The target is a bacterial RiboL-PSP-HEPN domain-containing protein, or possibly one domain of it: MKKDYSERSDLEKIKSNWNKVNGLYERKEWSTVILRASTSVELSANLVIRNELQNNKNNDSDFVSHLLIWANGIRGKFDKLLIPIFKGSDFEKELKKLNTKAQNINQERNSIAHSGQFKEKSTAEKIIKESQLIIETLIKQYHKDFELKKILEK

The starting binder is a 122-residue nanobody: QVQLVESGGGSVQPGGSLRLSCVVSGYTFSDLYIGWFRQVPGKGLEWVSGIFPEDGSTYYADSVKGRFTISQDNAKNTVYLQMNSLKPEDTAMYYCAAADLRGSLRDLFQYWGKGTQVTVSS

A model of the two together, with the target as the first chain:
Amino acid sequence: MKKDYSERSDLEKIKSNWNKVNGLYERKEWSTVILRASTSVELSANLVIRNELQNNKNNDSDFVSHLLIWANGIRGKFDKLLIPIFKGSDFEKELKKLNTKAQNINQERNSIAHSGQFKEKSTAEKIIKESQLIIETLIKQYHKDFELKKILEK
Amino acid sequence: QVQLVESGGGSVQPGGSLRLSCVVSGYTFSDLYIGWFRQVPGKGLEWVSGIFPEDGSTYYADSVKGRFTISQDNAKNTVYLQMNSLKPEDTAMYYCAAADLRGSLRDLFQYWGKGTQVTVSS
Repeated sequence: MKKDYSERSDLEKIKSNWNKVNGLYERKEWSTVILRASTSVELSANLVIRNELQNNKNNDSDFVSHLLIWANGIRGKFDKLLIPIFKGSDFEKELKKLNTKAQNINQERNSIAHSGQFKEKSTAEKIIKESQLIIETLIKQYHKDFELKKILEK
Repeated sequence: QVQLVESGGGSVQPGGSLRLSCVVSGYTFSDLYIGWFRQVPGKGLEWVSGIFPEDGSTYYADSVKGRFTISQDNAKNTVYLQMNSLKPEDTAMYYCAAADLRGSLRDLFQYWGKGTQVTVSS
């Protein structure tokens, strides 16, 4: 049906989720910080994938939506979509550097969601730092001045 | 050389059924995503349905959900599109196309058939 993708709503979701990460960190809810930060990373990956496949390559929104289901989770989005989309470009090298951090975020999220592991402050802080780097790097492809609220100032 | 050959098009009355076939050669079938596209006169190309032969998962555009079924026969390297409850707005040239989603996605569908015509009219 519609091929156009408007990123404004998804940018607002990313910022809103990040504000929730900040609130959870202040409440010392370390495992929930990790879950919410990983959601923000995945939303950022979705935004880039939709921009590139819908807007730049003119694919149907339904087609792109099913690719996002097929490439499930942060790992799927990086390995199956983001890196292949930018293959041969300068950004591919940056995505491969980020992929190690993305895999770590995915692994920590899965250990909470599937195993019920409780996480420590240090793990939550590492995930916040890695998530912010990934989100900002991805979104700055379209919005050079994009910055997330800094959580770890102390 | 990847080749895709469609067949099964034709004319049918509203409410009728047709089954399209797409035979794929010159590539490892399970490595490809296979999609059906259609072009209605006066409109651009529209994605209809797709299948991942590797795991058999299937996907449909909203306009055809519940009426069309995509399937595969891996032994014959063939993808089928069963089209039921056909409507005049389904009239189009139907193409199968293939993408290697493990490679570059900069040109998503690089391999196309020549198309098969479907006409739904009274």

The site is mostly helical. Target Phe63, His66, Leu67 and Trp70 form a largely aromatic patch, Leu81, Pro84 and Ile85 form an aliphatic one, and polar residues such as Lys57, Asn59, Asp62 and Lys87 complete the surface. Numbering runs sequentially along each chain, without an antibody scheme. Every structure and outcome here is a computed view of the interface, not a laboratory measurement.

What happens on changing binder leucine 105 to tyrosine, in CDR3? The modelled interface deteriorates sharply. Leu105 rests against target Leu81, Pro84 and Ile85 and makes a backbone hydrogen bond with Pro84, whereas the variant cannot be placed reliably. A bulky ring with a polar tip may fit this aliphatic patch poorly.

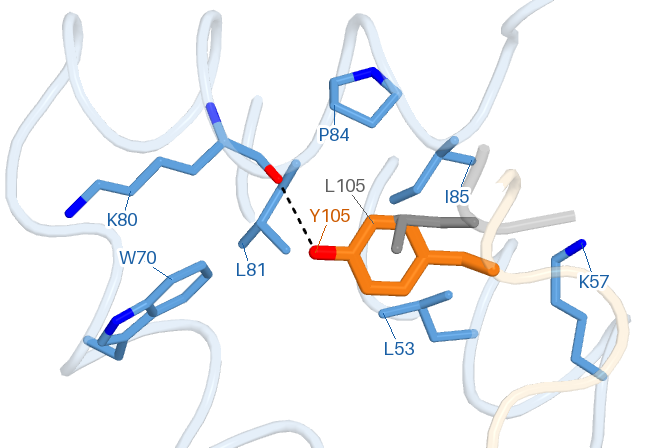
Leucine 105 to tyrosine near target Leu81, Pro84 and Ile85, with the old side chain gray, the new one orange and target residues blue. In every panel, a dashed line is a polar contact in that particular model; the description keeps to bonds found in a majority of the models.

What about serine 30 to glycine, aspartate 55 to glutamate, arginine 102 to glycine and leucine 108 to proline, spread across all three CDRs? Again the modelled interface deteriorates greatly, leaving no dependable binding arrangement. Of the four original residues, only Leu108 steadily touches the target, at Phe63. Proline could distort CDR3 and glycine could loosen the loops, but the effects cannot be separated.

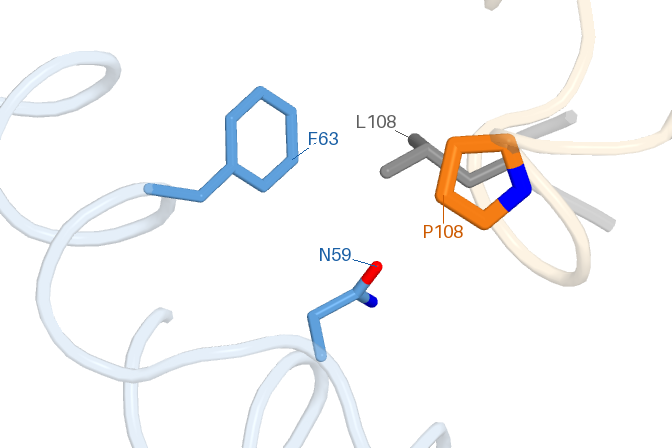
Leucine 108 to proline, with target Asn59 and Phe63.

How does the binder take tyrosine 33 to phenylalanine, phenylalanine 52 to isoleucine, glycine 103 to serine and leucine 105 to isoleucine? A steep deterioration follows, and its modelled position becomes uncertain. In the parent sequence, CDR1 Tyr33 lies against target Phe63 and His66 and hydrogen-bonds to His66, while CDR2 Phe52 meets His66 and Trp70. Losing a hydroxyl and an aromatic ring while reshaping residue 105 may disturb both patches at once.

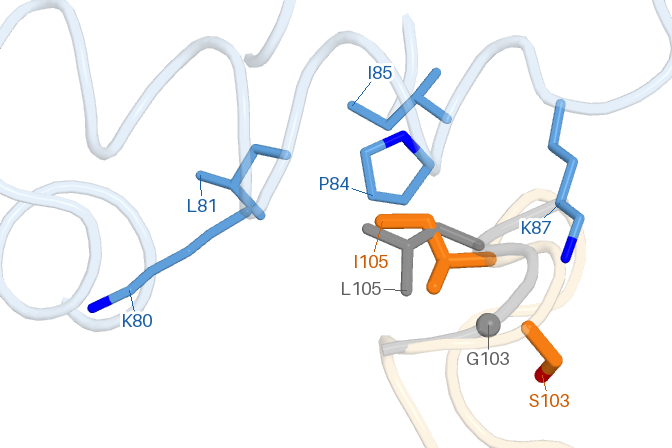
Leucine 105 to isoleucine and glycine 103 to serine, with target Leu81, Pro84, Ile85 and Lys87.

What does glycine 103 to aspartate do alone? The modelled interface is essentially unchanged, and the parent sequence stays. Both residues only graze target Pro84, suggesting that this CDR3 position has room for an acid but little use for one.

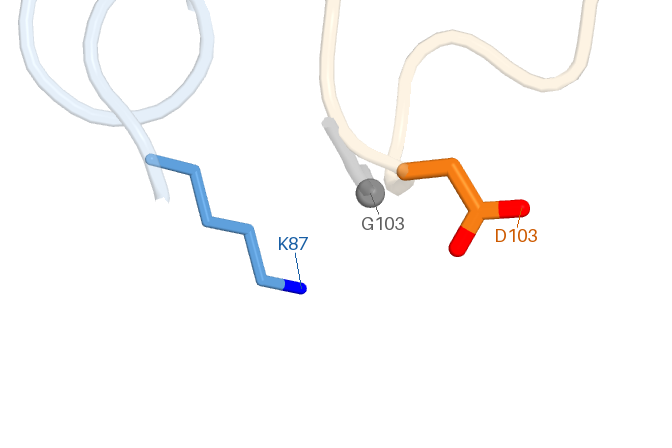
Glycine 103 to aspartate, with target Lys87.

How does a variant fare with tyrosine 33 to histidine, phenylalanine 52 to tryptophan, leucine 105 to methionine and leucine 108 to methionine? Its modelled interface deteriorates severely, with no trustworthy placement. All four original residues touch the target. The replacements keep rings and greasy chains where they were, so matching the chemical class is apparently not enough for this combination.

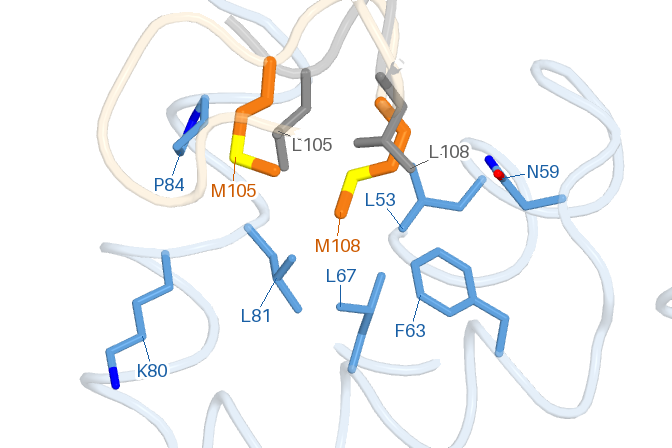
Leucine 105 to methionine and leucine 108 to methionine, with target Phe63, Leu81 and Pro84.

What follows from phenylalanine 52 to arginine? The modelled interface deteriorates. The ring's packing against target His66 and Trp70 gives way to an uncertain arrangement of the whole binder. Arginine can stack on aromatic rings, but its charge and flexibility may be unwelcome here.

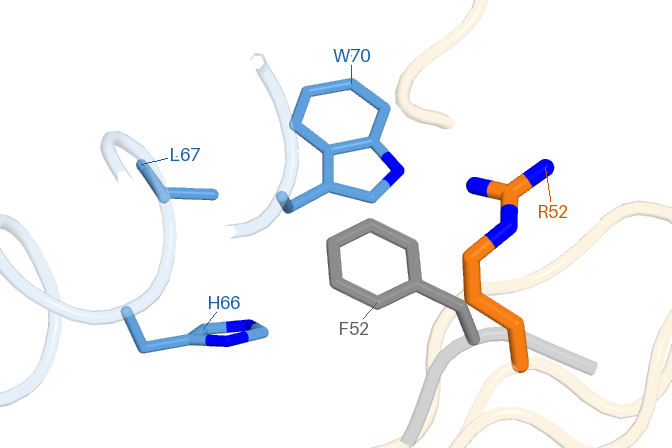
Phenylalanine 52 to arginine, with target His66, Leu67 and Trp70.

And tyrosine 59 to glutamine, also in CDR2? The modelled interface improves, and this variant becomes the parent sequence. Tyr59 leans on target His66, while Gln59 reaches both His66 and Asp62. Binder Ser57 gains a hydrogen bond to His66, although framework Trp47 loses a backbone hydrogen bond to target Asp60. A slimmer polar side chain may let CDR2 settle better against the helix.

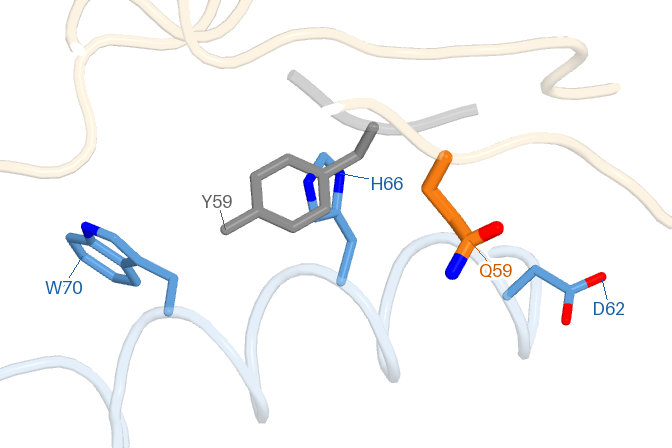
Tyrosine 59 to glutamine, with target Asp62, His66 and Trp70.

What comes of threonine 58 to alanine with leucine 108 to isoleucine? The pair improves the modelled interface, and both changes are carried forward. Their own contacts do not explain why: residue 58 still brushes target His66, and residue 108 still sits against Phe63. Binder Leu101 gains contact with target Leu67, perhaps through a small shift in CDR3.

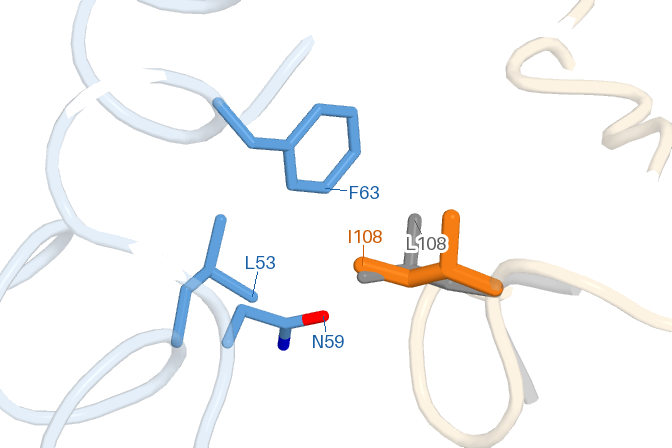
Leucine 108 to isoleucine, with target Leu53, Asn59 and Phe63.

What is the effect of leucine 101 to isoleucine? The modelled interface deteriorates, so the change is dropped. Leu101 spans target Leu67 and Trp70, but Ile101 touches only Trp70. Isoleucine branches closer to the backbone, which may cost it that reach in this parent sequence.

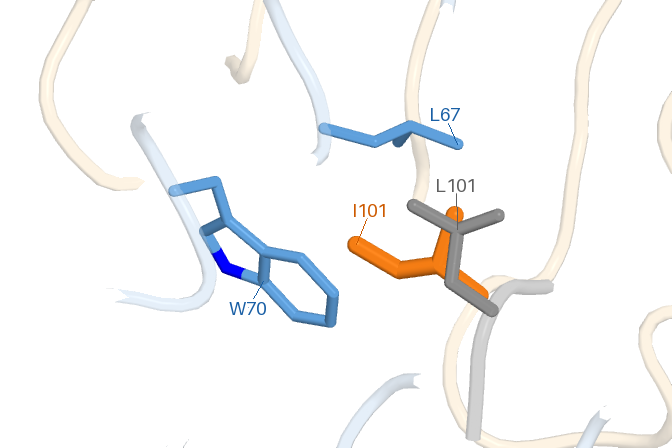
Leucine 101 to isoleucine, with target Leu67 and Trp70.

What if leucine 101 to isoleucine comes with alanine 99 to leucine, isoleucine 108 to leucine and phenylalanine 109 to tryptophan, all in CDR3? Here the modelled interface improves, and all four changes enter the parent sequence.

Leu99 reaches target Phe63, with which alanine had no steady contact. Trp109 keeps its predecessor's contact with Phe63 and adds a hydrogen bond to Asn59, something phenylalanine's ring cannot offer. Residue 108 trades Phe63 for Lys57. Binder Arg106 hydrogen-bonds through its backbone to target Lys57 and also bonds to the backbone of Lys87, while binder Asp62 loses a backbone hydrogen bond to target Asp62. Ile101 still misses Leu67, so the gains plausibly outweigh that loss, though no single change can take the credit.

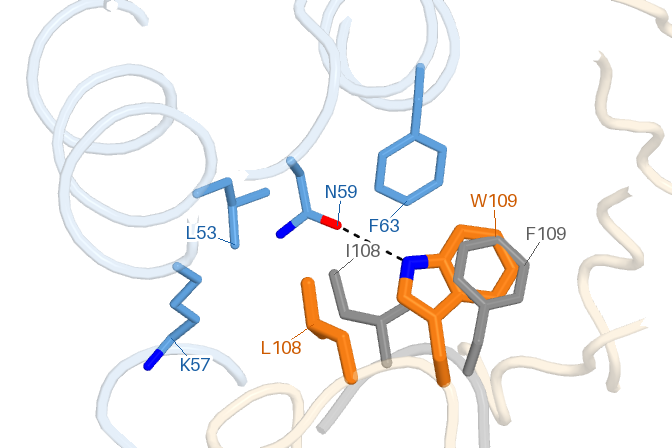
Isoleucine 108 to leucine and phenylalanine 109 to tryptophan, with target Lys57, Asn59 and Phe63.

Where do glutamine 59 to tyrosine, serine 104 to asparagine, arginine 106 to lysine and tryptophan 109 to phenylalanine lead? The modelled interface deteriorates markedly. Tyr59 gives up target Asp62, Lys106 loses arginine's hold on Lys87, and Phe109 cannot bond to Asn59. Residue 104 keeps touching Lys87. Elsewhere, binder Trp47 gains contact with target His66, but Phe52 and Ser57 lose their respective packing and hydrogen bond there, and Leu99 leaves Phe63. The damage seems spread across the interface.

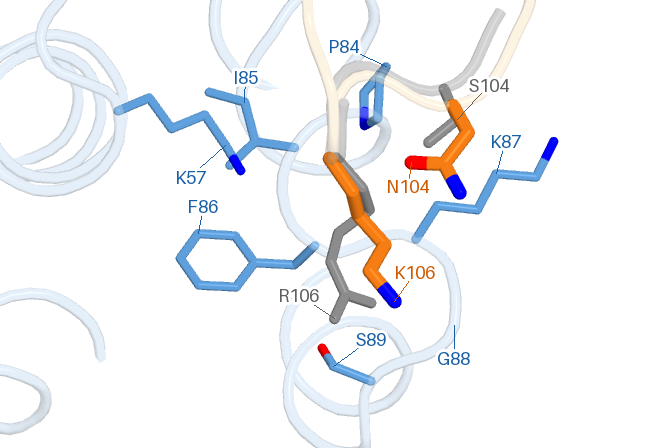
Arginine 106 to lysine and serine 104 to asparagine, with target Lys57, Pro84 and Lys87.

What results from glutamine 59 to serine, serine 104 to phenylalanine, leucine 105 to valine and arginine 106 to lysine? This variant's modelled interface deteriorates too. Ser59 keeps target His66 but not Asp62. Phe104 exchanges Lys87 for Leu81 and Pro84, while the shorter Val105 has no steady contact at all. Lys106 loses Lys87 and only skims Lys57, which binder Leu108 also leaves. The new ring seems unable to make up for these losses.

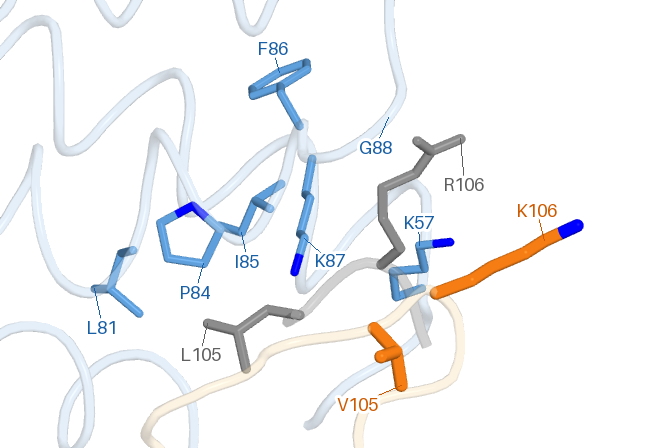
Arginine 106 to lysine and leucine 105 to valine, with target Lys57, Leu81, Pro84, Ile85 and Lys87.

How does phenylalanine 52 to leucine compare? The modelled interface holds level, and the change is not kept. Phe52 now touches target His66, Leu67 and Trp70, and leucine retains all but Leu67. Binder Glu54 gains a hydrogen bond to Trp70, while Leu108 loses Lys57. A ring therefore appears dispensable here, with a nonpolar chain doing much of its work.

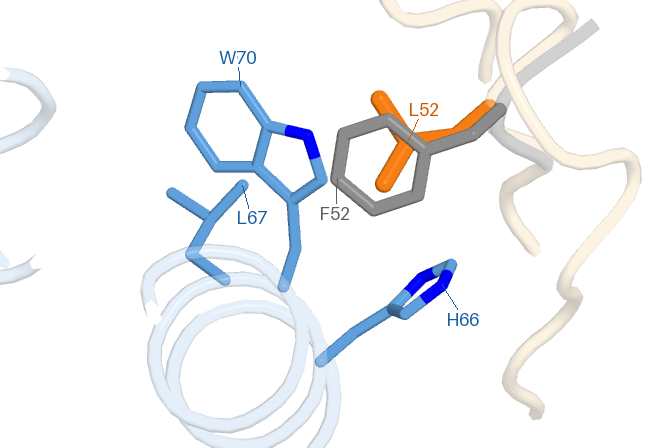
Phenylalanine 52 to leucine, with target His66, Leu67 and Trp70.

What about alanine 58 to serine with serine 104 to asparagine? Little changes in the modelled interface, and the parent sequence stands. Residue 58 still grazes target His66, and residue 104 still meets Lys87. Both positions seem to tolerate these small polar replacements.

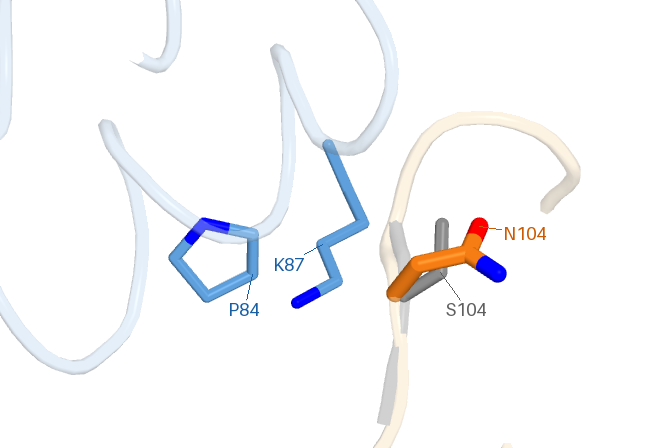
Serine 104 to asparagine, with target Pro84 and Lys87.

What do glycine 50 to aspartate, phenylalanine 52 to tyrosine, glutamine 59 to alanine and leucine 108 to isoleucine do together? The modelled interface deteriorates drastically, and no reliable complex emerges. In the parent sequence, residues 50, 52 and 59 all border target His66, and Leu108 touches Lys57. Adding a charge and a hydroxyl around His66 while trimming glutamine may upset the fit, though the cause is not isolated.

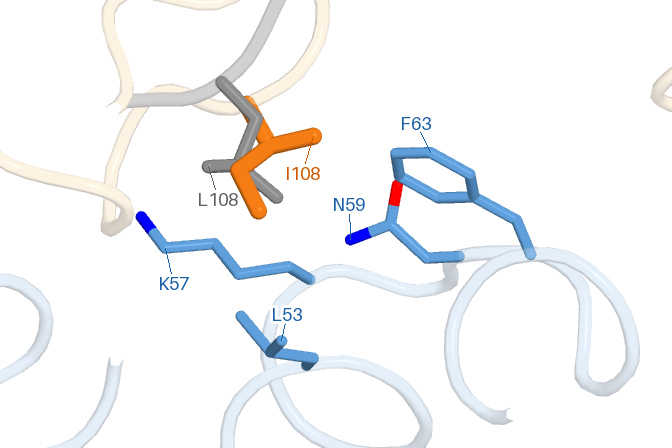
Leucine 108 to isoleucine, with target Lys57, Asn59 and Phe63.

The best design overall carries threonine 58 to alanine, tyrosine 59 to glutamine, alanine 99 to leucine, leucine 101 to isoleucine and phenylalanine 109 to tryptophan. Its interface is confidently modelled and greatly improved over the start: QVQLVESGGGSVQPGGSLRLSCVVSGYTFSDLYIGWFRQVPGKGLEWVSGIFPEDGSAQYADSVKGRFTISQDNAKNTVYLQMNSLKPEDTAMYYCAALDIRGSLRDLWQYWGKGTQVTVSS

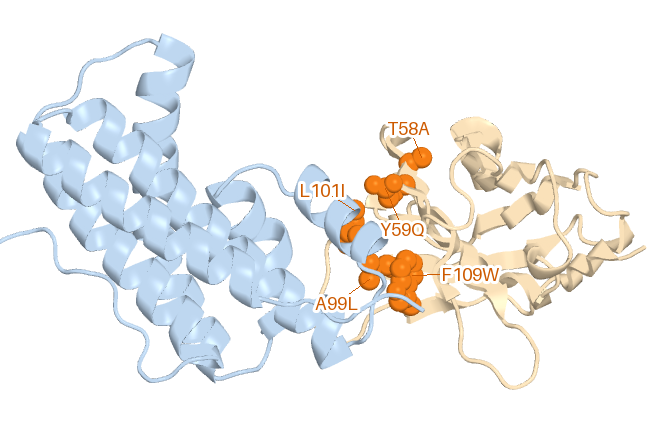
The whole final complex, with the target pale blue, the binder pale orange and side chains that differ from the start as orange spheres.

The predictions favor a binder that surrounds target Phe63 with Tyr33, framework Trp47, Leu99 and Trp109, and covers Trp70 with nonpolar side chains at 52 and 101. They favor polar partners for target His66, supplied by Tyr33, Ser57 and Gln59, and a ring at 109 that can hydrogen-bond to Asn59. In the best design, binder Leu105 fills the patch of target Leu81, Pro84 and Ile85, Arg106 links Lys57 and Lys87, and Leu108 rests on Lys57.

Binder positions 58, 103 and 104 appear tolerant of modest changes. The predictions disfavor tyrosine at 105, arginine at 52, and isoleucine at 101 without accompanying changes. Other replacements of Leu105, and those of Tyr33 or Arg106, also call for caution, although that evidence comes only from variants with several changes.